The starting design was a nanobody of 113 residues, seated against a strand and an adjoining helix of an ABM domain-containing protein from Bacteroidota. Every structure and binding effect described here was predicted by computation, not measured.

Target sequence: MKPATAFPLLLAGALLAYSCSRPAGKAPAAAPQNMMIRLSEIEIEPRYLAEYTAILREESASSVRLEPGVISIYPMQQQAAPQQIRILEIYASQEAYQAHLKTPHFQKYKTSTLPMVKALRLIDMQAIDPATMPALFRKLQR

Starting nanobody: DVQLQASGGGSVQAGGSLRLSCVASQNISKLHLLGWYRQVPGSQRERVALIYGDLTSYAGSVEGRFTISRDNAKNSIYLQMNNLKPEDSAVYYCRASGSRDYWGQGTQVTVSS

Predicted starting complex, target first:
């Protein structure tokens, strides 16, 4: 039987804090080598636009809140053509992306919205300046 | 760059079946949304069937009669069309979406009553 009191609580606490922590103040110069970045371009049948947008808002908010590996699901629409949706997706890793696909909130989104989609393009992207990414969104926090 | 070649159209009597094929010139495993569309002269191209991962979606007029599938090993997308009706007569186009959007050249389906 291992001496449980000999295991340093500081090591376990540090590992948990490191693995669970993504606060902007602790990692100002992030260079995540395994990030998966994608731009989704989605055309929505106009009659479904309001319903789709509501479902997308819920899914994107749930994903960012519940999944530490989802750095961004940031939905946007063209001002002059709101049925033209753009989503900036950033995952911490390929594994984080695969885990995201299995979540109940993503599966509910996909099954509910697939009939509403006229066209979809998923464009793999590379960050030109990944070191600046954390600073960009920190400005919204003040 | 991906090129799509559609085939398998033809003439058939109502109630018959056809299987459309669409062969891609390159690996389709990264093409996330695959589909079939159809167009009658003078009308807009309409969605017939989509496939995304394990999920499929069909136009109401073809649900239960048509089945979309893909075979990544053969770089192919299929549309099995059963119990065909004269209103299914159209040019059928395959579409694949990934980093770019690709269309096949079309294949004619004619269903006689």
């Amino acid at each position: 039987m291992k001496p449980a009191t000999a295991f340093p609580l500081l090591l376990a606490g540090a590992l948990l804090a490191y693995s669970c922590s993504r606060p902007a103040g602790k990692a100002p110069a992030a260079a995540p080598q395994n990030m998966m970045i994608r731009l989704s371009e989605i055309e929505i049948e106009p009659r479904y636009l309001a319903e789709y947008t509501a479902i997308l808002r819920e899914e994107s908010a749930s994903s960012v809140r519940l999944e530490p590996g989802v750095i961004s699901i940031y939905p946007m629409q063209q001002q002059a053509a709101p049925q033209q949706i753009r989503i900036l997706e950033i995952y911490a890793s390929q594994e984080a992306y695969q885990a995201h696909l299995k979540t109940p909130h993503f599966q509910k989104y996909k099954t509910s919205t697939l009939p509403m989609v006229k066209a979809l393009r998923l464009i793999d992207m590379q960050a030109i300046d990944p070191a600046t990414m954390p600073a960009l969104f920190r400005k919204l926090q003040r | 760059d991906v090129q799509l070649q559609a085939s398998g159209g033809g003439s058939v009597q109502a109630g018959g079946s056809l299987r459309l094929s669409c062969v891609a010139s390159q690996n389709i495993s990264k093409l996330h949304l695959l589909g079939w569309y159809r167009q009658v002269p003078g009308s807009q191209r309409e969605r017939v069937a989509l496939i995304y991962g394990d999920l499929t979606s069909y136009a109401g007029s073809v649900e239960g009669r048509f089945t979309i599938s893909r075979d990544n090993a053969k770089n192919s997308i299929y549309l099995q069309m059963n119990n065909l009706k004269p209103e299914d007569s159209a040019v059928y186009y395959c579409r694949a979406s990934g980093s770019r959007d690709y269309w096949g050249q079309g294949t004619q389906v004619t269903v006689s009553s």

Residues are numbered sequentially along each chain, not by an antibody scheme. The binder's CDR3 loop followed the target strand, with Arg95, Ser97, Gly98 and Ser99 making hydrogen bonds to its backbone and Asp101 lying against target Arg121. From CDR1, His32 and Leu33 covered the strand's Leu122 and Leu120. From CDR2, Tyr52, Leu55 and Ser57 met the helix around target Lys110 and Leu114. Framework residues Tyr37 and Arg47 hydrogen-bonded to the backbone of target Lys118 and Pro115, respectively.

## Design 1: position 99

With Ser99 to Gln, the predicted association with the target improved. Serine had made backbone-mediated hydrogen bonds with target Arg121 and Leu122. Glutamine bonded instead to target Asp124, farther along the strand, probably because its longer side chain could carry an amide to that acid. This became the best design so far.

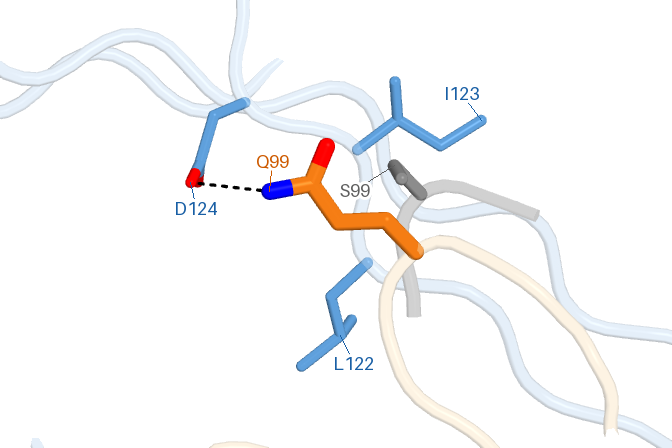
Ser99 to Gln beside target Leu122, Ile123 and Asp124, with the old side chain gray, the new one orange and target residues blue. Throughout, dashed lines are the polar contacts of just the one model drawn; some don't hold up in repeat predictions, and the text doesn't count them.

## Design 2: position 99

Replacing Gln99 with Arg gave a worse predicted binder. Glutamine had bonded to target Asp124, but the arginine variant could not be placed reliably on the target. Although arginine could in principle pair with that acid, its extra length or the nearby target Arg121 may have interfered. Gln99 stayed.

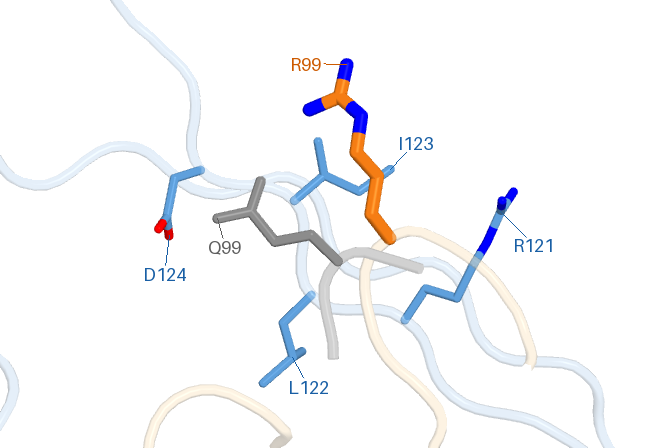
Gln99 to Arg beside target Arg121, Leu122, Ile123 and Asp124.

## Design 3: position 98

With Gly98 to Asp, the binder was predicted to hold the target less tightly. The backbone hydrogen bond to target Leu122 survived, but binder Arg47 lost a bond to the backbone of target Val117. Aspartate thus added a charge without finding a partner, though the local contacts did not explain the distant loss. Gly98 was retained.

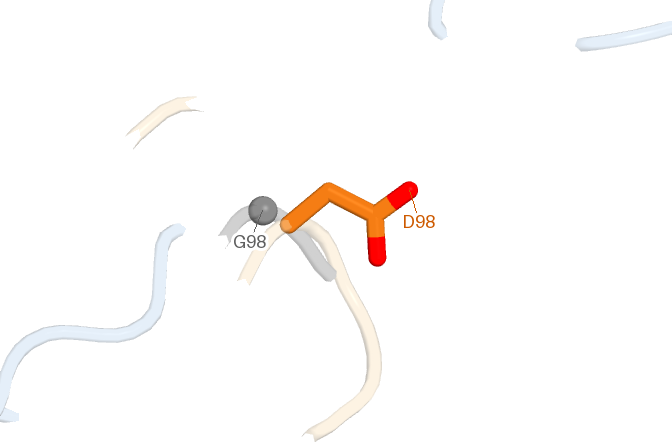
Gly98 to Asp, with no target residue close enough to be drawn.

## Design 4: position 52

The predicted result of Tyr52 to Arg was improved binding. Like tyrosine, arginine lay against target Lys110, Leu114 and Leu120, despite bringing a positive charge near the lysine. Its long hydrocarbon stem can substitute for a ring in such packing.

Elsewhere, binder Leu33 gained contact with target Ala119 and binder Leu50 with target Val117. The backbone of target Lys118 gained a hydrogen bond from binder Tyr37 and lost one from Arg95. This resettling may explain the benefit. Arg52 joined Gln99 in the best design so far.

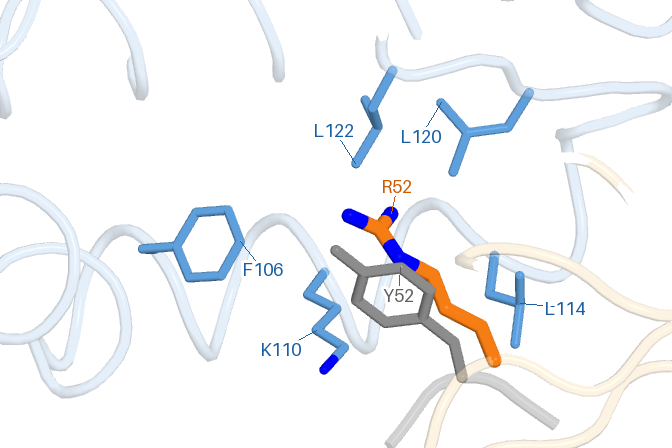
Tyr52 to Arg among target Phe106, Lys110, Leu114, Leu120 and Leu122.

## Design 5: position 101

With Asp101 to Glu, the binder's modelled grip weakened. Both acids rested against target Arg121, so the extra methylene bought no new interaction there. Binder Arg95 gained contact with target Ala119, while binder Leu50 lost target Val117, suggesting a shift in seating. Asp101 was kept.

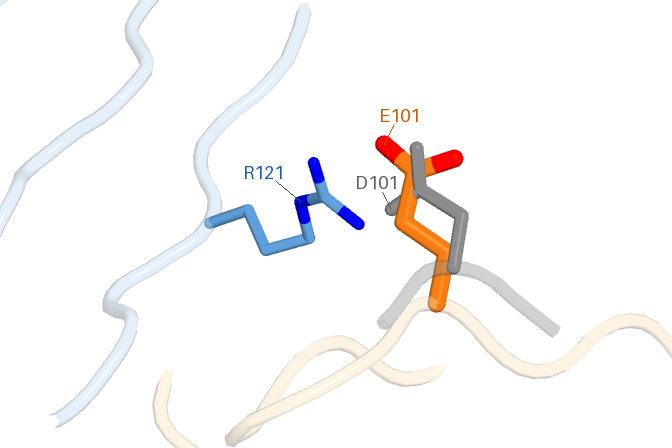
Asp101 to Glu beside target Arg121.

## Design 6: position 55

The Leu55 to Trp variant showed greatly reduced predicted binding. Leucine had fitted against Lys110 and Leu114 on the target helix; with tryptophan, no dependable arrangement of the complex emerged. The large, rigid indole was probably too bulky for this spot. Leu55 remained.

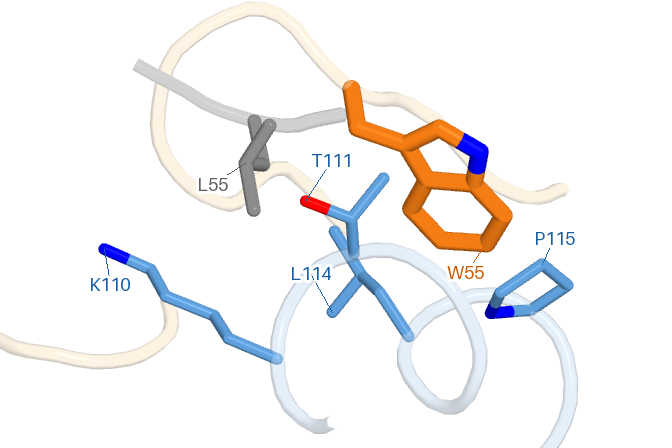
Leu55 to Trp beside target Lys110, Thr111, Leu114 and Pro115.

## Design 7: positions 33, 50, 98 and 100

With Leu33 to Ser, Leu50 to Phe, Gly98 to Tyr and Arg100 to His, the predicted association deteriorated sharply, and the binder's position became uncertain. Leu33 had covered target Ala119 and Leu120, and Leu50 had met target Val117, while Gly98 and Arg100 only grazed the strand. Removing a hydrophobic contact while adding two large rings could have spoiled the fit, but no single replacement could be blamed. None was kept.

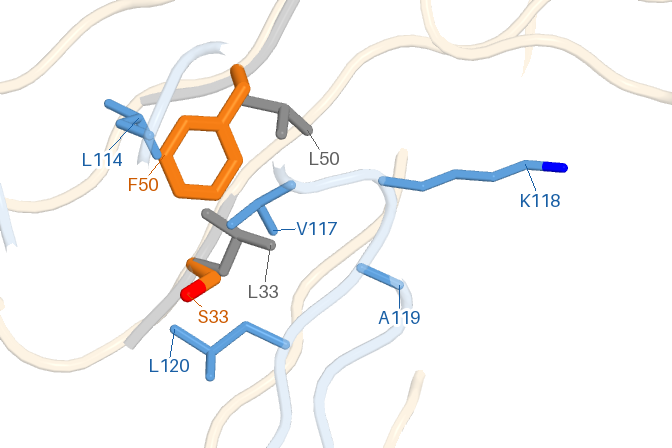
Leu50 to Phe and Leu33 to Ser, laid onto the earlier design's pose near target Leu114, Val117, Lys118, Ala119 and Leu120.

## Design 8: position 100

Changing Arg100 to Asn produced a worse predicted binder. Both side chains made only marginal contact with target Arg121. Removing a positive charge near another might have been expected to help, and the contacts did not explain why it failed to. Arg100 stayed.

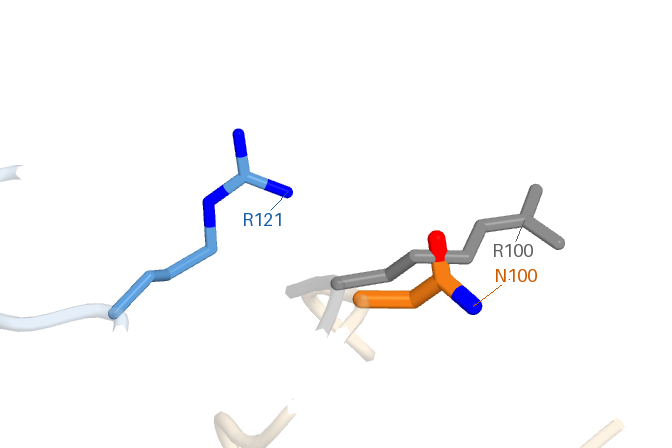
Arg100 to Asn near target Arg121.

## Design 9: position 100

With Arg100 to Ala, the binder was predicted to bind less tightly. Alanine also just brushed target Arg121. Binder Gln99 gained a hydrogen bond to the backbone of target Leu122, but binder Leu50 lost target Val117. Since both smaller residues fared worse, arginine may have helped indirectly, perhaps by supporting the shape of CDR3. It was again retained.

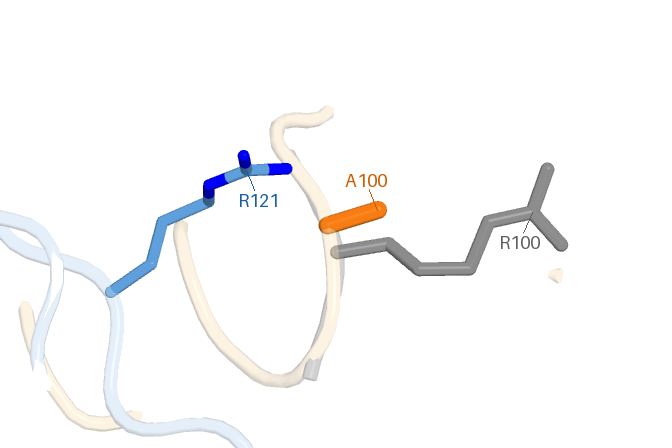
Arg100 to Ala near target Arg121.

## Design 10: position 95

For Arg95 to Tyr, the prediction was poorer binding. Arginine had lightly touched target Lys118 and Ala119; tyrosine lightly touched Ala119 and Leu120. Binder Asp101 gained a salt bridge with target Arg121, but binder Leu50 and Gln99 lost their packing against target Val117 and Asp124, respectively. The new ion pair evidently did not compensate, and Arg95 was kept.

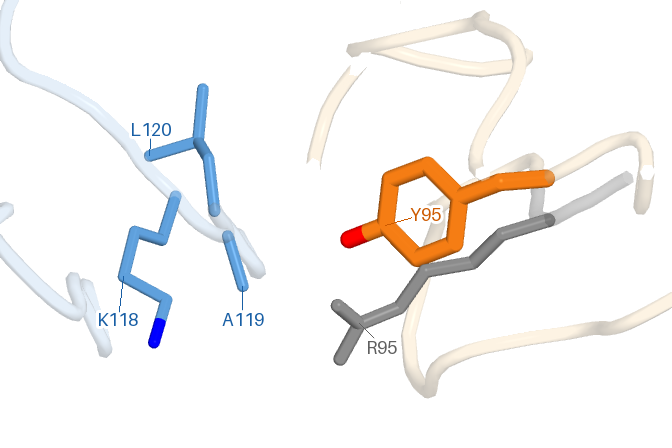
Arg95 to Tyr near target Lys118, Ala119 and Leu120.

## Design 11: position 32

With His32 to Asp, the computed grip on the target worsened. Aspartate still lay against target Leu122, but binder Gln99 lost its hydrogen bond to the backbone of target Asp124. A carboxylate is costly to strip of water and probably suited the leucine surface poorly. His32 remained.

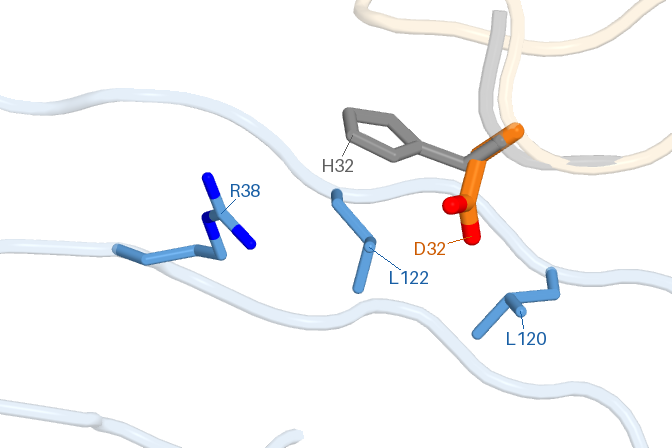
His32 to Asp near target Arg38, Leu120 and Leu122.

## Design 12: position 95

The Arg95 to Met variant showed reduced predicted binding. Arginine's light touch on the strand gave way to no lasting contact, and binder Leu33, Leu50 and Gln99 lost packing against target Ala119, Val117 and Asp124, respectively. Together with the tyrosine result, this suggested that Arg95 helped position other interface residues. It was left in place.

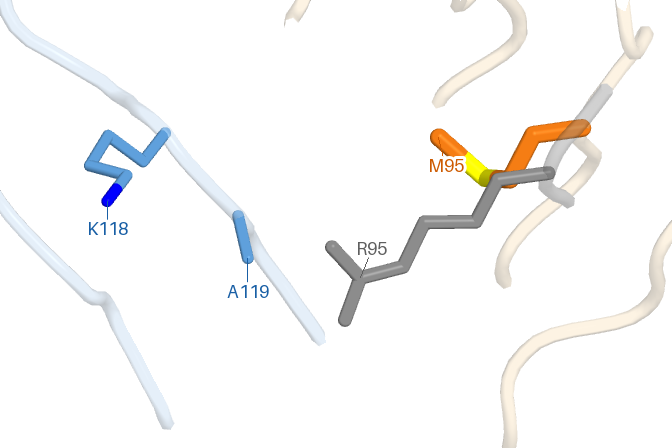
Arg95 to Met near target Lys118 and Ala119.

## Design 13: positions 32, 55, 99 and 100

With His32 to Leu, Leu55 to Trp, Gln99 to His and Arg100 to Asp, the predicted association deteriorated greatly. No trustworthy binding geometry was found. The replaced residues had included the partners of target Leu122, the helix and Asp124. Trp55 had been very damaging alone and may have sufficed here, so little could be learned about the others. All were discarded.

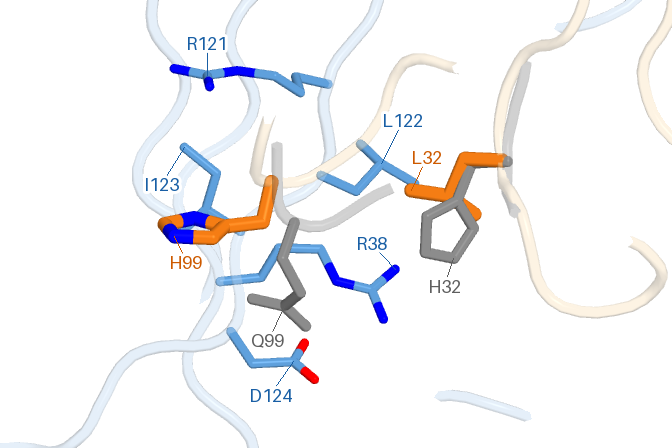
Gln99 to His and His32 to Leu, laid onto the earlier design's pose near target Arg38, Arg121, Leu122, Ile123 and Asp124.

## Design 14: position 32

Replacing His32 with Val yielded a better predicted binder. Histidine had contacted target Leu122, whereas valine reached both Leu120 and Leu122. A compact, nonpolar side chain apparently matched this leucine pair, consistent with the poor showing of aspartate. Although binder Leu50 lost contact with target Val117, Val32 entered the best design so far.

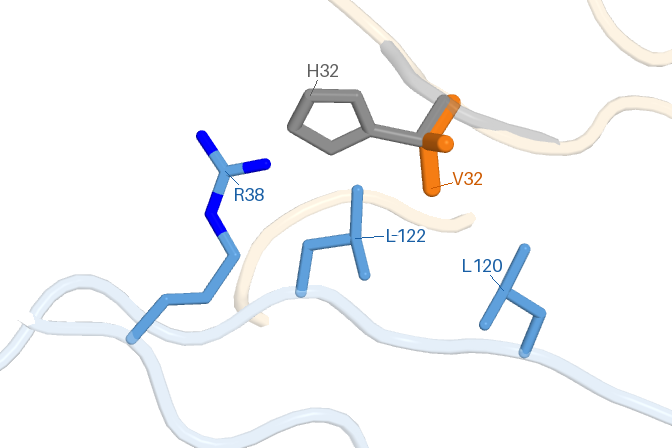
His32 to Val near target Arg38, Leu120 and Leu122.

## Design 15: positions 33, 50, 97 and 101

With Leu33 to Ile, Leu50 to Ile, Ser97 to Thr and Asp101 to Asn, the binder was predicted to bind far less tightly. Ile33 kept target Leu120 but lost Ala119, and Ile50 shifted toward target Leu114. Thr97, like serine, only skimmed the strand, and neutral Asn101 loosened the contact with target Arg121.

Binder Arg47 and Arg95 gained hydrogen bonds to the target backbone, but Tyr37 and Gln99 lost theirs, and binder Arg52 left target Leu120. Chemically conservative replacements had together rearranged the interface, perhaps because branching close to the backbone altered the fit. None was carried forward.

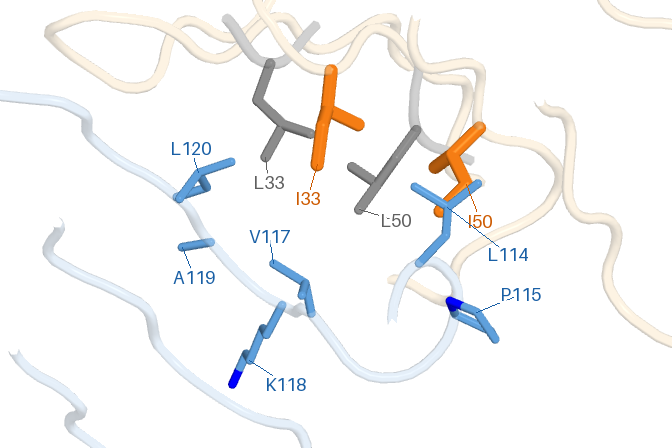
Leu33 to Ile and Leu50 to Ile near target Leu114, Pro115, Val117, Lys118, Ala119 and Leu120.

## Design 16: positions 29, 31, 57 and 98

For Ser29 to Thr, Leu31 to Phe, Ser57 to Ala and Gly98 to Ser, the computed outcome was improved binding. Binder positions 29 and 31 had no persistent target contact before or after. Ala57 kept serine's contact with target Leu114 and added Pro115, both nonpolar partners suited to a methyl group. Ser98 preserved the backbone bond to target Leu122, and binder Arg47 gained one to target Val117. The credit could not be divided, and all four replacements entered the best design so far.

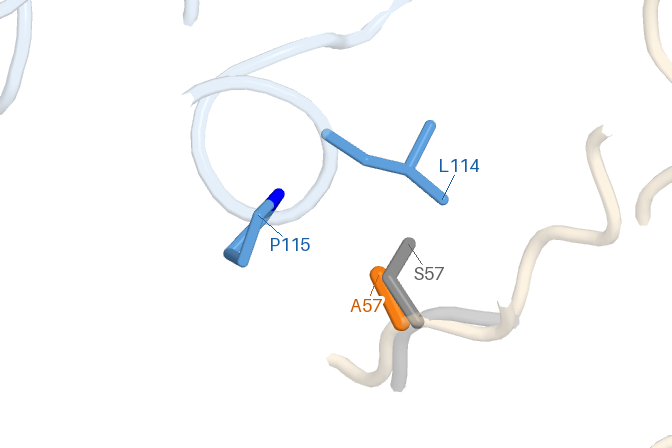
Ser57 to Ala beside target Leu114 and Pro115.

## Design 17: positions 32, 50, 99 and 100

With Val32 to Ile, Leu50 to Val, Gln99 to Asp and Arg100 to Ser, the modelled grip became much worse, leaving no credible placement on the target. Val32 had covered target Leu120 and Leu122, Leu50 had met target Val117, and Gln99 had engaged target Ile123 and Asp124. Asp99 could have repelled that acid, and losing Arg100 had hurt before, but neither effect was isolated here. The replacements were dropped.

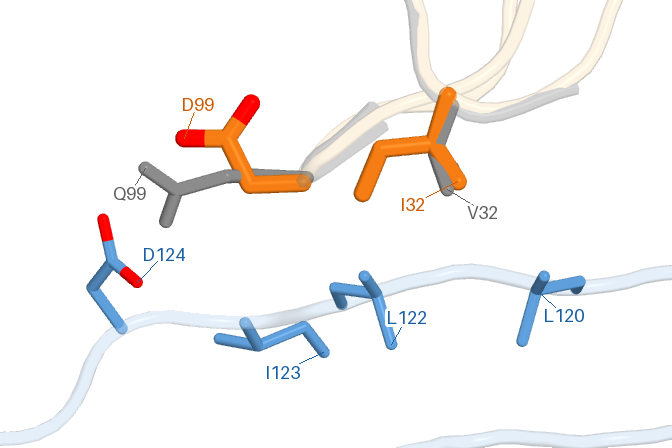
Gln99 to Asp and Val32 to Ile, laid onto the earlier design's pose near target Leu120, Leu122, Ile123 and Asp124.

## What the target favored

Design 16 was the best overall, with far better predicted binding than the start and a confidently modelled interface. It carried Thr29, Phe31, Val32, Arg52, Ala57, Ser98 and Gln99.

Final nanobody: DVQLQASGGGSVQAGGSLRLSCVASQNITKFVLLGWYRQVPGSQRERVALIRGDLTAYAGSVEGRFTISRDNAKNSIYLQMNNLKPEDSAVYYCRASSQRDYWGQGTQVTVSS

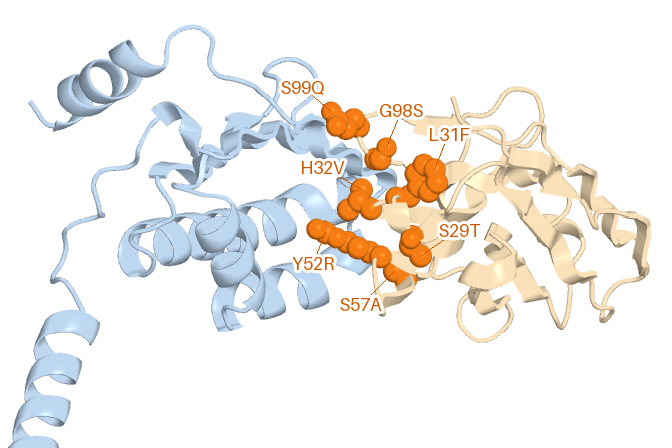
The final complex, with the target pale blue, the binder pale orange and side chains that differ from the start as orange spheres.

The predictions favored modest nonpolar side chains over the target's hydrophobic patch: Val32 and Leu33 around target Leu120, Leu50 at target Val117, and Leu55 and Ala57 along the helix. Arg52 spanned helix and strand, and was preferred to tyrosine despite the neighboring target Lys110.

Polar contacts secured the edges. Binder Tyr37, Arg47 and Ser98 bonded to the target backbone, Arg47 and Asp101 formed salt bridges with target Glu45 and Arg121, respectively, and the neutral amide of Gln99 engaged target Asp124. The predictions also favored keeping binder Arg95 and Arg100, although they touched the target little. They argued against aspartate at binder positions 32 and 98, arginine at 99, a longer acid at 101 and, most strongly among the single replacements, bulky tryptophan at 55.